# Side-chain preferences in a minibinder against shikimate kinase

The target is shikimate kinase from Paenibacillaceae.

Target sequence: MSDGKPPRHVVLVGFMGTGKSTVSRRLAELLACGTRDVDAEIVKREGEEIAAIFAGRGEGEFRAAETEALRAVLGAEDALVVATGGGAVLSPINRELMVQRGFVVALTADPEQVIARVSQDPDRPLLQGDVRQRVYKLLEDRKGAYDFAHLTIDTTSLSVDEVVERIAQAISRFRTSQHSI

Starting binder sequence: SESFSADFQRKMRYMRRTLEKIVEEKQKKRREENPGLSEEEEKAAEKKDLEEADENLFKALEFSPV

Folding the sequences together gives this model.
């Protein structure tokens, strides 16, 4: 099945706030296929929201659930566009699944866009201080983490449609080189 | 739409509300189990709960496909 054929899925990876879910849905519309968010699959399988898992069960339990959700989604027979969390790539097992089963696209964005999105509600008690420092520290910690992707797109100066078109073109070029079956 | 942020904002608001509810439940349970806490002790415990929730929110955002 994998010999000489392109990967079945498209997998979006990248730092938080780069628009993976938005791009995933629009790309799936263009490709006339389904879409899945891995966090939604985690919630479905675990019966708990992401934030509640972290608060009550911790990162280790979340990581195990994330790997099982990713395995389930990428095991689908029909092609999907799959949006993953920013930390999914930290697991070697997850990276292997992604590359084996999908065409992996990394999305990047200007950190100031991420900071602005996180800082939208100053009247709420959470995320009031040091957001800029935390975002830049996380970016430094993630340097190189997305380099395994087949394609990387800096979304900073692009619209959603421009990002989706670039991905579709890259997929089309790959599929054309493989000759139709 | 040029709105890379729409899903991000929706998910962040939902996660924030979830964690705020968890903090409220912890505070209610603490008062029920420890009715003799001073105002200062209650404020210190509340601050700790909010700091933990803040850290969990940032982690949840990091690990969600937004």
């Amino acid at each position: 099945m994998s010999d000489g054929k392109p990967p079945r899925h498209v997998v979006l990876v990248g730092f938080m706030g780069t628009g993976k879910s938005t791009v995933s849905r629009r790309l799936a519309e263009l490709l006339a296929c389904g879409t899945r968010d891995v966090d939604a699959e985690i919630v479905k399988r675990e019966g708990e929201e992401i934030a509640a898992i972290f608060a009550g069960r911790g990162e280790g339990e979340f990581r195990a659930a994330e790997t099982e959700a990713l395995r389930a989604v990428l095991g689908a027979e029909d092609a999907l566009v799959v949006a993953t969390g920013g930390g999914a790539v930290l697991s070697p097992i997850n990276r292997e699944l992604m590359v084996q089963r999908g065409f992996v696209v990394a999305l990047t964005a200007d950190p100031e866009q991420v900071i602005a999105r996180v800082s939208q509600d100053p009247d709420r008690p959470l995320l009031q201080g040091d957001v800029r420092q935390r975002v830049y520290k996380l970016l430094e910690d993630r340097k190189g983490a997305y380099d395994f992707a087949h394609l990387t797109i800096d979304t900073t100066s692009l619209s959603v449609d421009e990002v989706v078109e670039r991905i579709a073109q890259a997929i089309s070029r790959f599929r054309t080189s493989q000759h139709s079956i | 739409s040029e709105s890379f942020s729409a899903d991000f904002q929706r998910k962040m608001r939902y996660m924030r509300r979830t964690l705020e509810k968890i903090v409220e439940e912890k505070q209610k349970k603490r008062r029920e189990e420890n009715p003799g806490l001073s105002e200062e002790e209650e404020k210190a415990a509340e601050k700790k709960d909010l700091e933990e929730a803040d850290e969990n929110l940032f982690k949840a955002l990091e690990f969600s496909p937004v």

All structures here are predicted, and every effect on binding is judged from computed assessments of their interfaces rather than measured.

## The helical face around target Ala51 and Ala55

Mutating binder Thr18 to Val, in the first helix, leaves the rank about the same. Threonine only grazes target Ala51 and Ala52, whereas valine rests against target Glu49 and Ala51. The closer contact brings no evident advantage, and the starting sequence remains the working design.

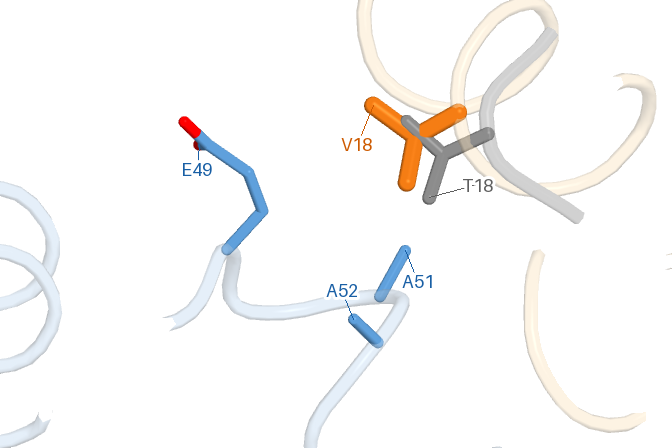
Binder Thr18 to Val beside target Glu49, Ala51 and Ala52, with the old side chain in gray, the new one in orange and target residues in blue. The close-ups each come from a single predicted structure, whose polar contacts are dashed; the text counts only contacts that most of the models share.

In the binder's second helix, Asn56 to Ile ranks higher. Asparagine lies against target Phe54 and Ala55, while isoleucine keeps only the Ala55 contact. Elsewhere, binder Met15 reaches target Ile50 and binder Arg16 pairs with target Asp121, although binder Asp7 loses its hydrogen bonds to target Thr22. A nonpolar side chain plausibly suits this hydrophobic patch better than an amide does. Ile56 enters the working design.

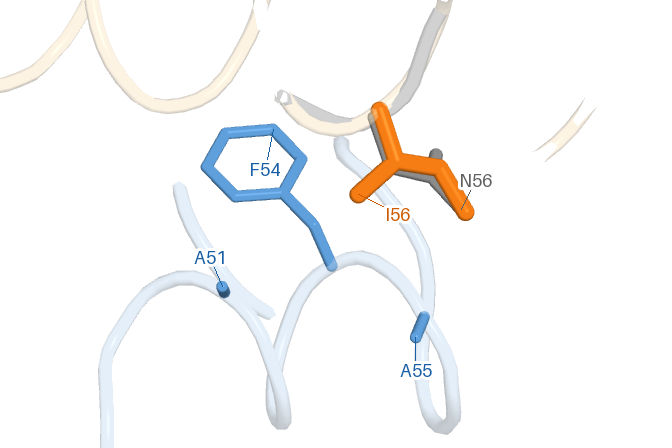
Binder Asn56 to Ile, with target Ala51, Phe54 and Ala55.

## The target loop around Leu127 and its surroundings

The mutant carrying binder Phe58 to Trp ranks level with the working design. From the second helix, phenylalanine sits among target Met16, Leu127, Arg134, Val135 and Leu138. The larger indole keeps these neighbours and adds target Val118 and Val131, but binder Asp54 loses its salt bridge to target Arg134. Gains and losses may offset each other, and Phe58 stays.

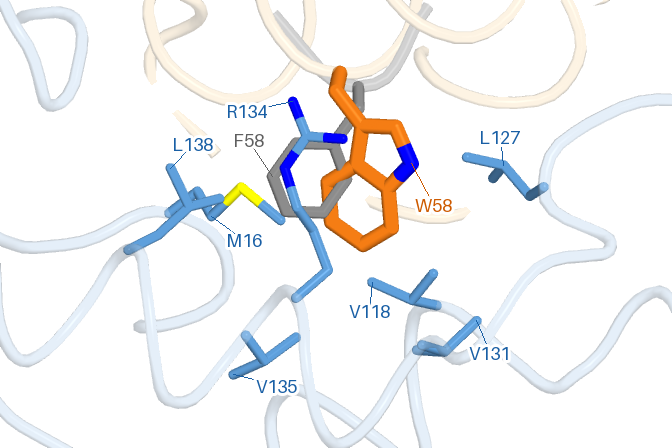
Binder Phe58 to Trp among target Met16, Val118, Leu127, Val131, Arg134, Val135 and Leu138.

Changing Glu20 to Phe in the binder's first helix lowers the rank. Glutamate forms a salt bridge with target Arg124, whereas phenylalanine merely brushes target Leu126. The mutant appears to surrender a charge pair without burying its ring in return, so Glu20 is retained.

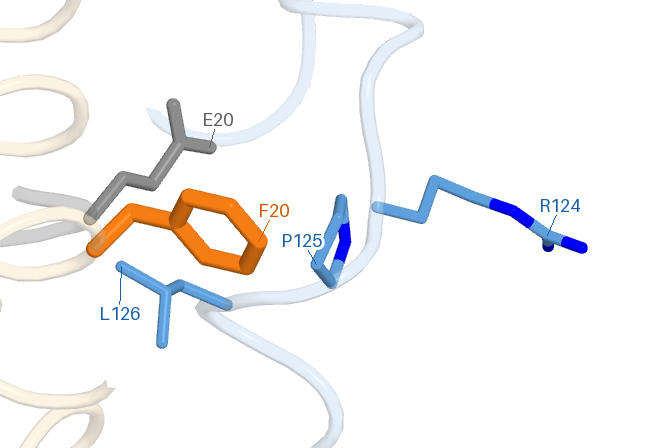
Binder Glu20 to Phe near target Arg124, Pro125 and Leu126.

Back on the second helix, binder Ile56 to Met ranks lower. Either residue touches target Ala55, so the direct contact does not explain the difference. Binder Met15, however, loses its packing against target Ile50 and Ala51. The compact, branched isoleucine may seat the helices better than a long, flexible methionine, and it remains in place.

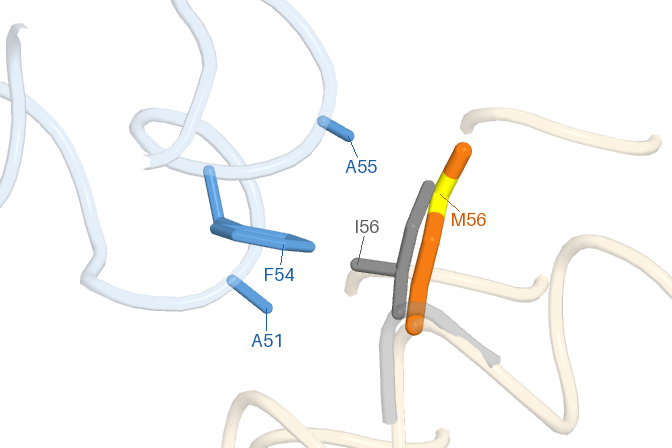
Binder Ile56 to Met, with target Ala51, Phe54 and Ala55.

With binder Phe58 to Gln, the mutant ranks below the working design. Glutamine still meets target Leu127 and Arg134, and hydrogen bonds to the latter, but lacks the ring's contacts with target Met16, Val135 and Leu138. A hydrogen bond seems poor compensation for vacating a largely nonpolar pocket that either aromatic residue can fill. The mutation is dropped.

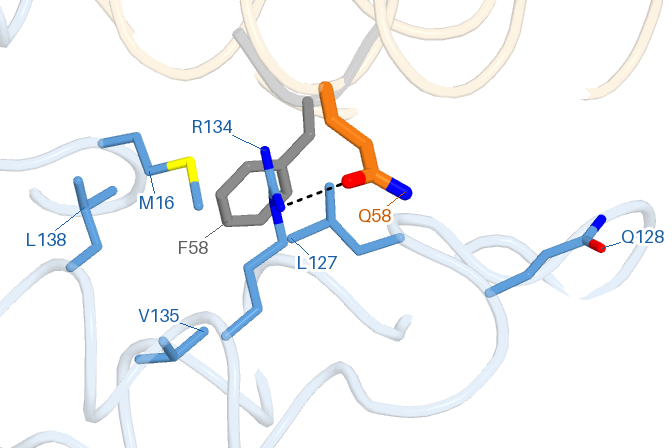
Binder Phe58 to Gln among target Met16, Leu127, Gln128, Arg134, Val135 and Leu138.

## The binder's terminal loops and first helix

Pro65 to Ser, in the binder's C-terminal loop, raises the rank. Proline lies against target Asp37, Asp39 and the stretch from Ala83 to Gly85, with a backbone hydrogen bond to target Ser21. Serine preserves that bond and adds others to target Ser21, Asp37 and Asp39. Its hydroxyl and backbone NH are donors that proline lacks, which probably explains its advantage beside these carboxylates. Ser65 joins Ile56 in the working design.

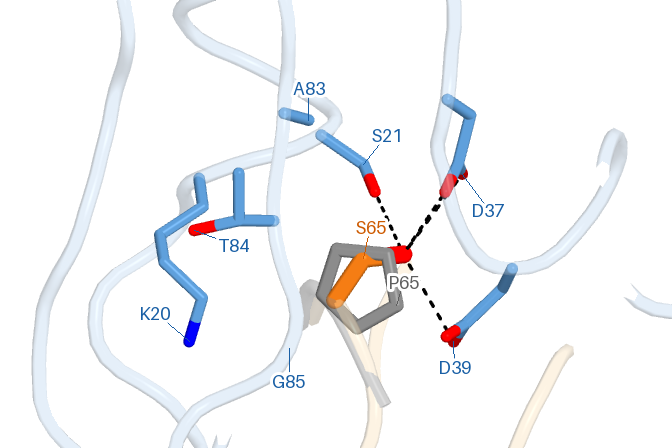
Binder Pro65 to Ser, with target Lys20, Ser21, Asp37, Asp39, Ala83, Thr84 and Gly85.

At the binder's opposite end, Phe4 to Tyr makes little difference to the rank. The loop phenylalanine touches target Gly19, Val23, Thr155, Ser159 and Val160, of which tyrosine keeps Gly19 and Val160. Hydrogen bonds gained elsewhere, including that from binder Asp7 to target Thr22, may balance the reduced packing. The working design keeps Phe4.

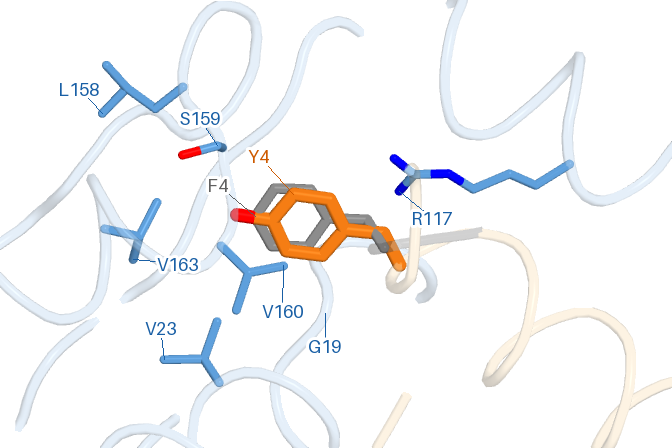
Binder Phe4 to Tyr near target Gly19, Val23, Arg117, Leu158, Ser159, Val160 and Val163.

The first-helix mutation Arg17 to Leu ranks about the same as the working design. The binder's arginine lies close to the similarly charged target Arg124, while leucine has no persistent partner on the target. Removing a possible repulsion gives no clear benefit, perhaps because solvent already screens it, and the mutation is not adopted.

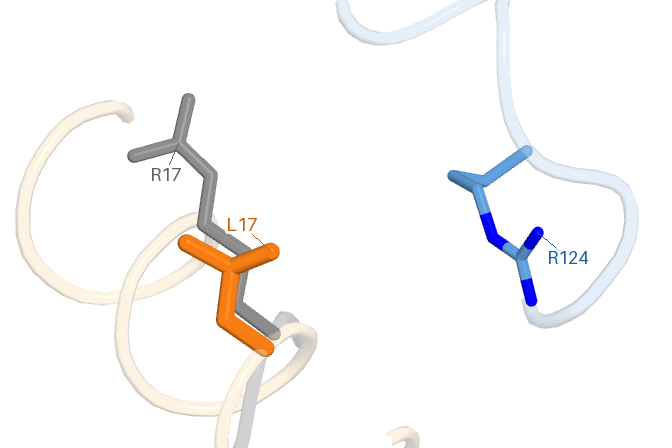
Binder Arg17 to Leu near target Arg124.

Binder Ser65 to His ranks far lower. Histidine fits against target Ser21, Asp37 and Ala83 and still hydrogen bonds to Asp37, but the bonds to target Ser21 and Asp39 vanish, including those made by the binder's backbone. The imidazole is probably too bulky to let the loop settle. Alongside the proline result, this suggests that the site favors a residue both small and able to donate hydrogen bonds. Ser65 stays.

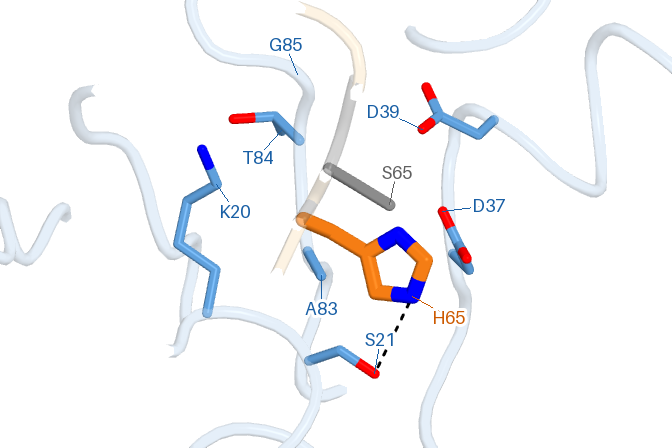
Binder Ser65 to His, with target Lys20, Ser21, Asp37, Asp39, Ala83, Thr84 and Gly85.

The rank barely moves on mutating Tyr14 to Ile in the binder's first helix. Both side chains lean on target Glu49, but only tyrosine hydrogen bonds to it. That bond may be dispensable, or offset by gains such as a hydrogen bond between binder Gln9 and target Gln120. Tyr14 is kept.

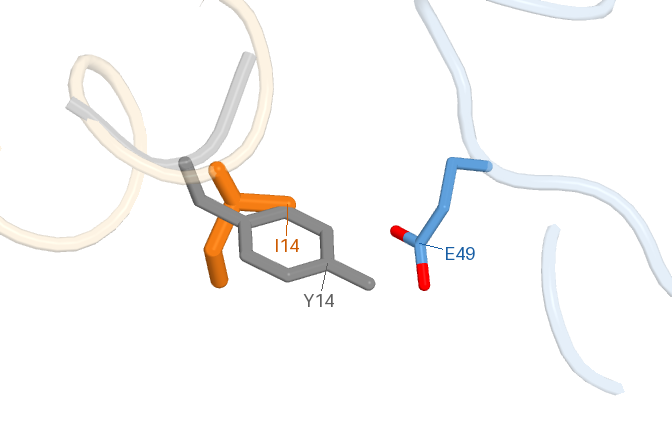
Binder Tyr14 to Ile beside target Glu49.

A double mutant, binder Phe4 to Tyr with Gln9 to His, ranks alongside the working design. Here tyrosine leaves target Gly19 and Val23, meets target Arg117, and hydrogen bonds to the backbone of target Leu158 and Ser159. In the first helix, histidine trades glutamine's hydrogen bond to the target Arg117 backbone for one to target Gln120. The new polar contacts yield no apparent net gain, and neither mutation is carried forward.

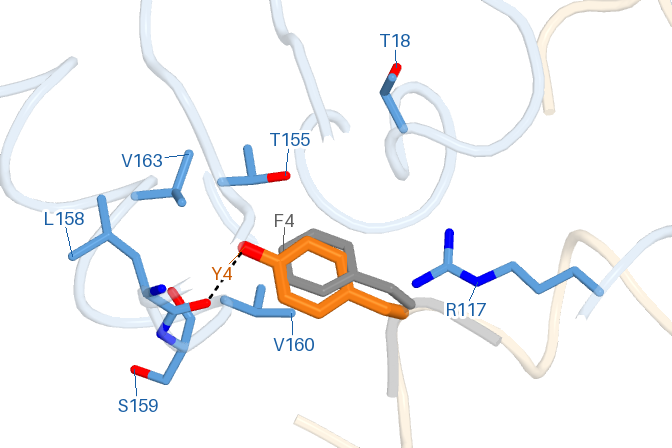
Binder Phe4 to Tyr in the double mutant, with target Thr18, Arg117, Thr155, Leu158, Ser159, Val160 and Val163.

## Target Leu126 and the adjoining pocket

Combining binder Met12 to Ala with Phe58 to Trp gives a higher rank. In the first helix, methionine contacts target Val118, whereas alanine contacts target Leu126. Tryptophan keeps target Met16, Leu127 and Arg134 as neighbours, exchanges Val135 and Leu138 for Val131, and hydrogen bonds to the backbone of target Gln128.

Shortening binder residue 12 may give the indole room to sit differently. However, tryptophan alone is neutral in an earlier background and alanine is untested alone, so the gain can be assigned only to the pair. Both enter the working design.

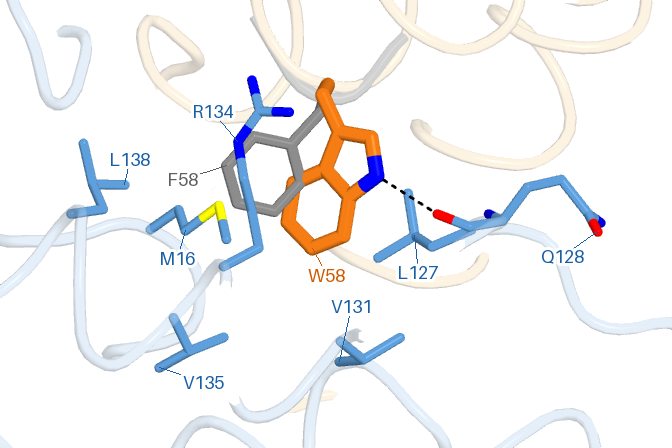
Binder Phe58 to Trp in the double mutant, with target Met16, Leu127, Gln128, Val131, Arg134, Val135 and Leu138.

Arg13 to Phe, in the binder's first helix, leaves the rank essentially unchanged. Arginine forms a salt bridge with target Asp121 and lies along target Leu126, while phenylalanine retains just the leucine contact. The charge pair therefore seems inessential, but with nothing gained, Arg13 remains.

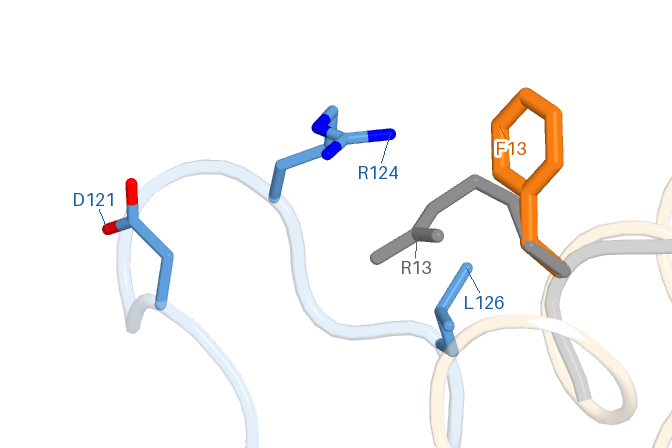
Binder Arg13 to Phe near target Asp121, Arg124 and Leu126.

Binder Arg13 to Ile also ranks about level and is not adopted. Again the salt bridge to target Asp121 disappears while contact with target Leu126 survives. Charged, aromatic and branched side chains thus fare alike, which suggests a tolerant position where some hydrocarbon surface is enough.

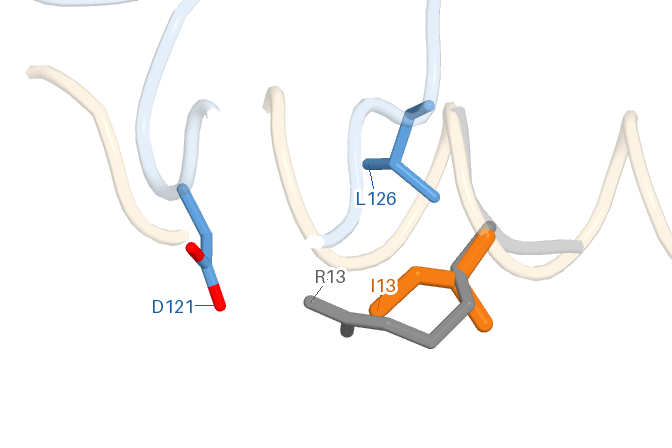
Binder Arg13 to Ile beside target Asp121 and Leu126.

## The target's aspartates and glycine-rich loop

Mutating Lys11 to Ile in the binder's first helix sends the rank far lower. Lysine pairs with target Asp39, whereas isoleucine sits against target Arg117 and Val118 in an altered pose. Binder Asp7 also loses its salt bridge to target Arg25, and binder Phe8 parts from target Met16. The long, positive side chain probably helps hold this helix in position, and Lys11 is retained.

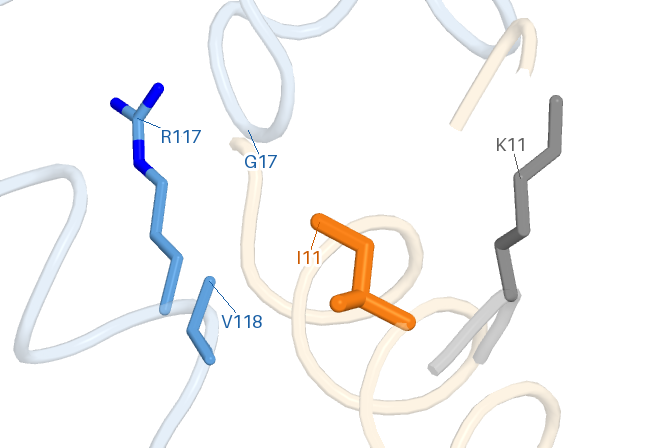
Binder Lys11 to Ile, with the old binder superimposed on the new pose, near target Gly17, Arg117 and Val118.

At the binder's C-terminus, Val66 to Asn ranks much like the working design. Valine makes a main-chain hydrogen bond with target Gly17. Asparagine reaches that glycine's backbone through its side chain, bonds to target Gly19 through its main chain, and touches target Met16. Meanwhile, binder Lys11 switches its salt bridge from target Asp39 to Asp37. The arrangements appear comparable, and Val66 stays.

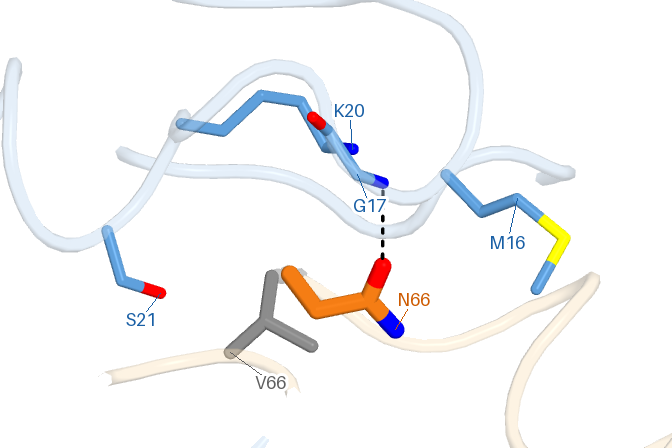
Binder Val66 to Asn, with target Met16, Gly17, Lys20 and Ser21.

## The whole interface

The best design overall carries Met12 to Ala, Asn56 to Ile, Phe58 to Trp and Pro65 to Ser. It ranks far higher than the starting binder, and its interface is predicted with confidence.

Final binder sequence: SESFSADFQRKARYMRRTLEKIVEEKQKKRREENPGLSEEEEKAAEKKDLEEADEILWKALEFSSV

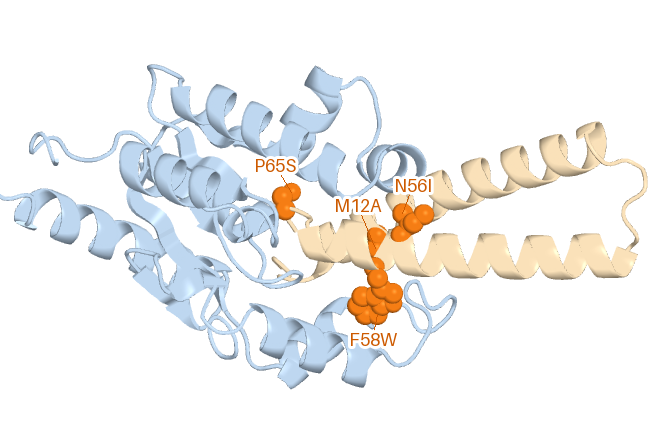
The final complex, with the target in pale blue, the binder in pale orange and side chains that differ from the start as orange spheres.

Around target Ser21, Asp37 and Asp39, the predictions favor closely matched polar chemistry: a small hydrogen-bond donor, serine, at binder position 65 and a positively charged lysine at position 11. The steepest falls in rank come from placing histidine at the former or isoleucine at the latter.

On the nonpolar surfaces, they favor a compact isoleucine at binder position 56, against target Phe54 and Ala55, over asparagine or methionine. Binder position 58 does best with an aromatic ring beside target Met16, Leu127 and Arg134, particularly tryptophan accompanied by alanine at position 12. Glutamate is preferred to phenylalanine at binder position 20, although its salt bridge to target Arg124 is not among the final model's contacts.

Binder positions 4, 9, 13, 14, 17, 18 and 66 tolerate the substitutions tried, so an added contact does not by itself imply stronger predicted binding. The predictions chiefly advise against crowding the C-terminal loop, removing the positive charge that faces the target's Asp37 and Asp39, and putting a smaller polar side chain in the aromatic ring's pocket.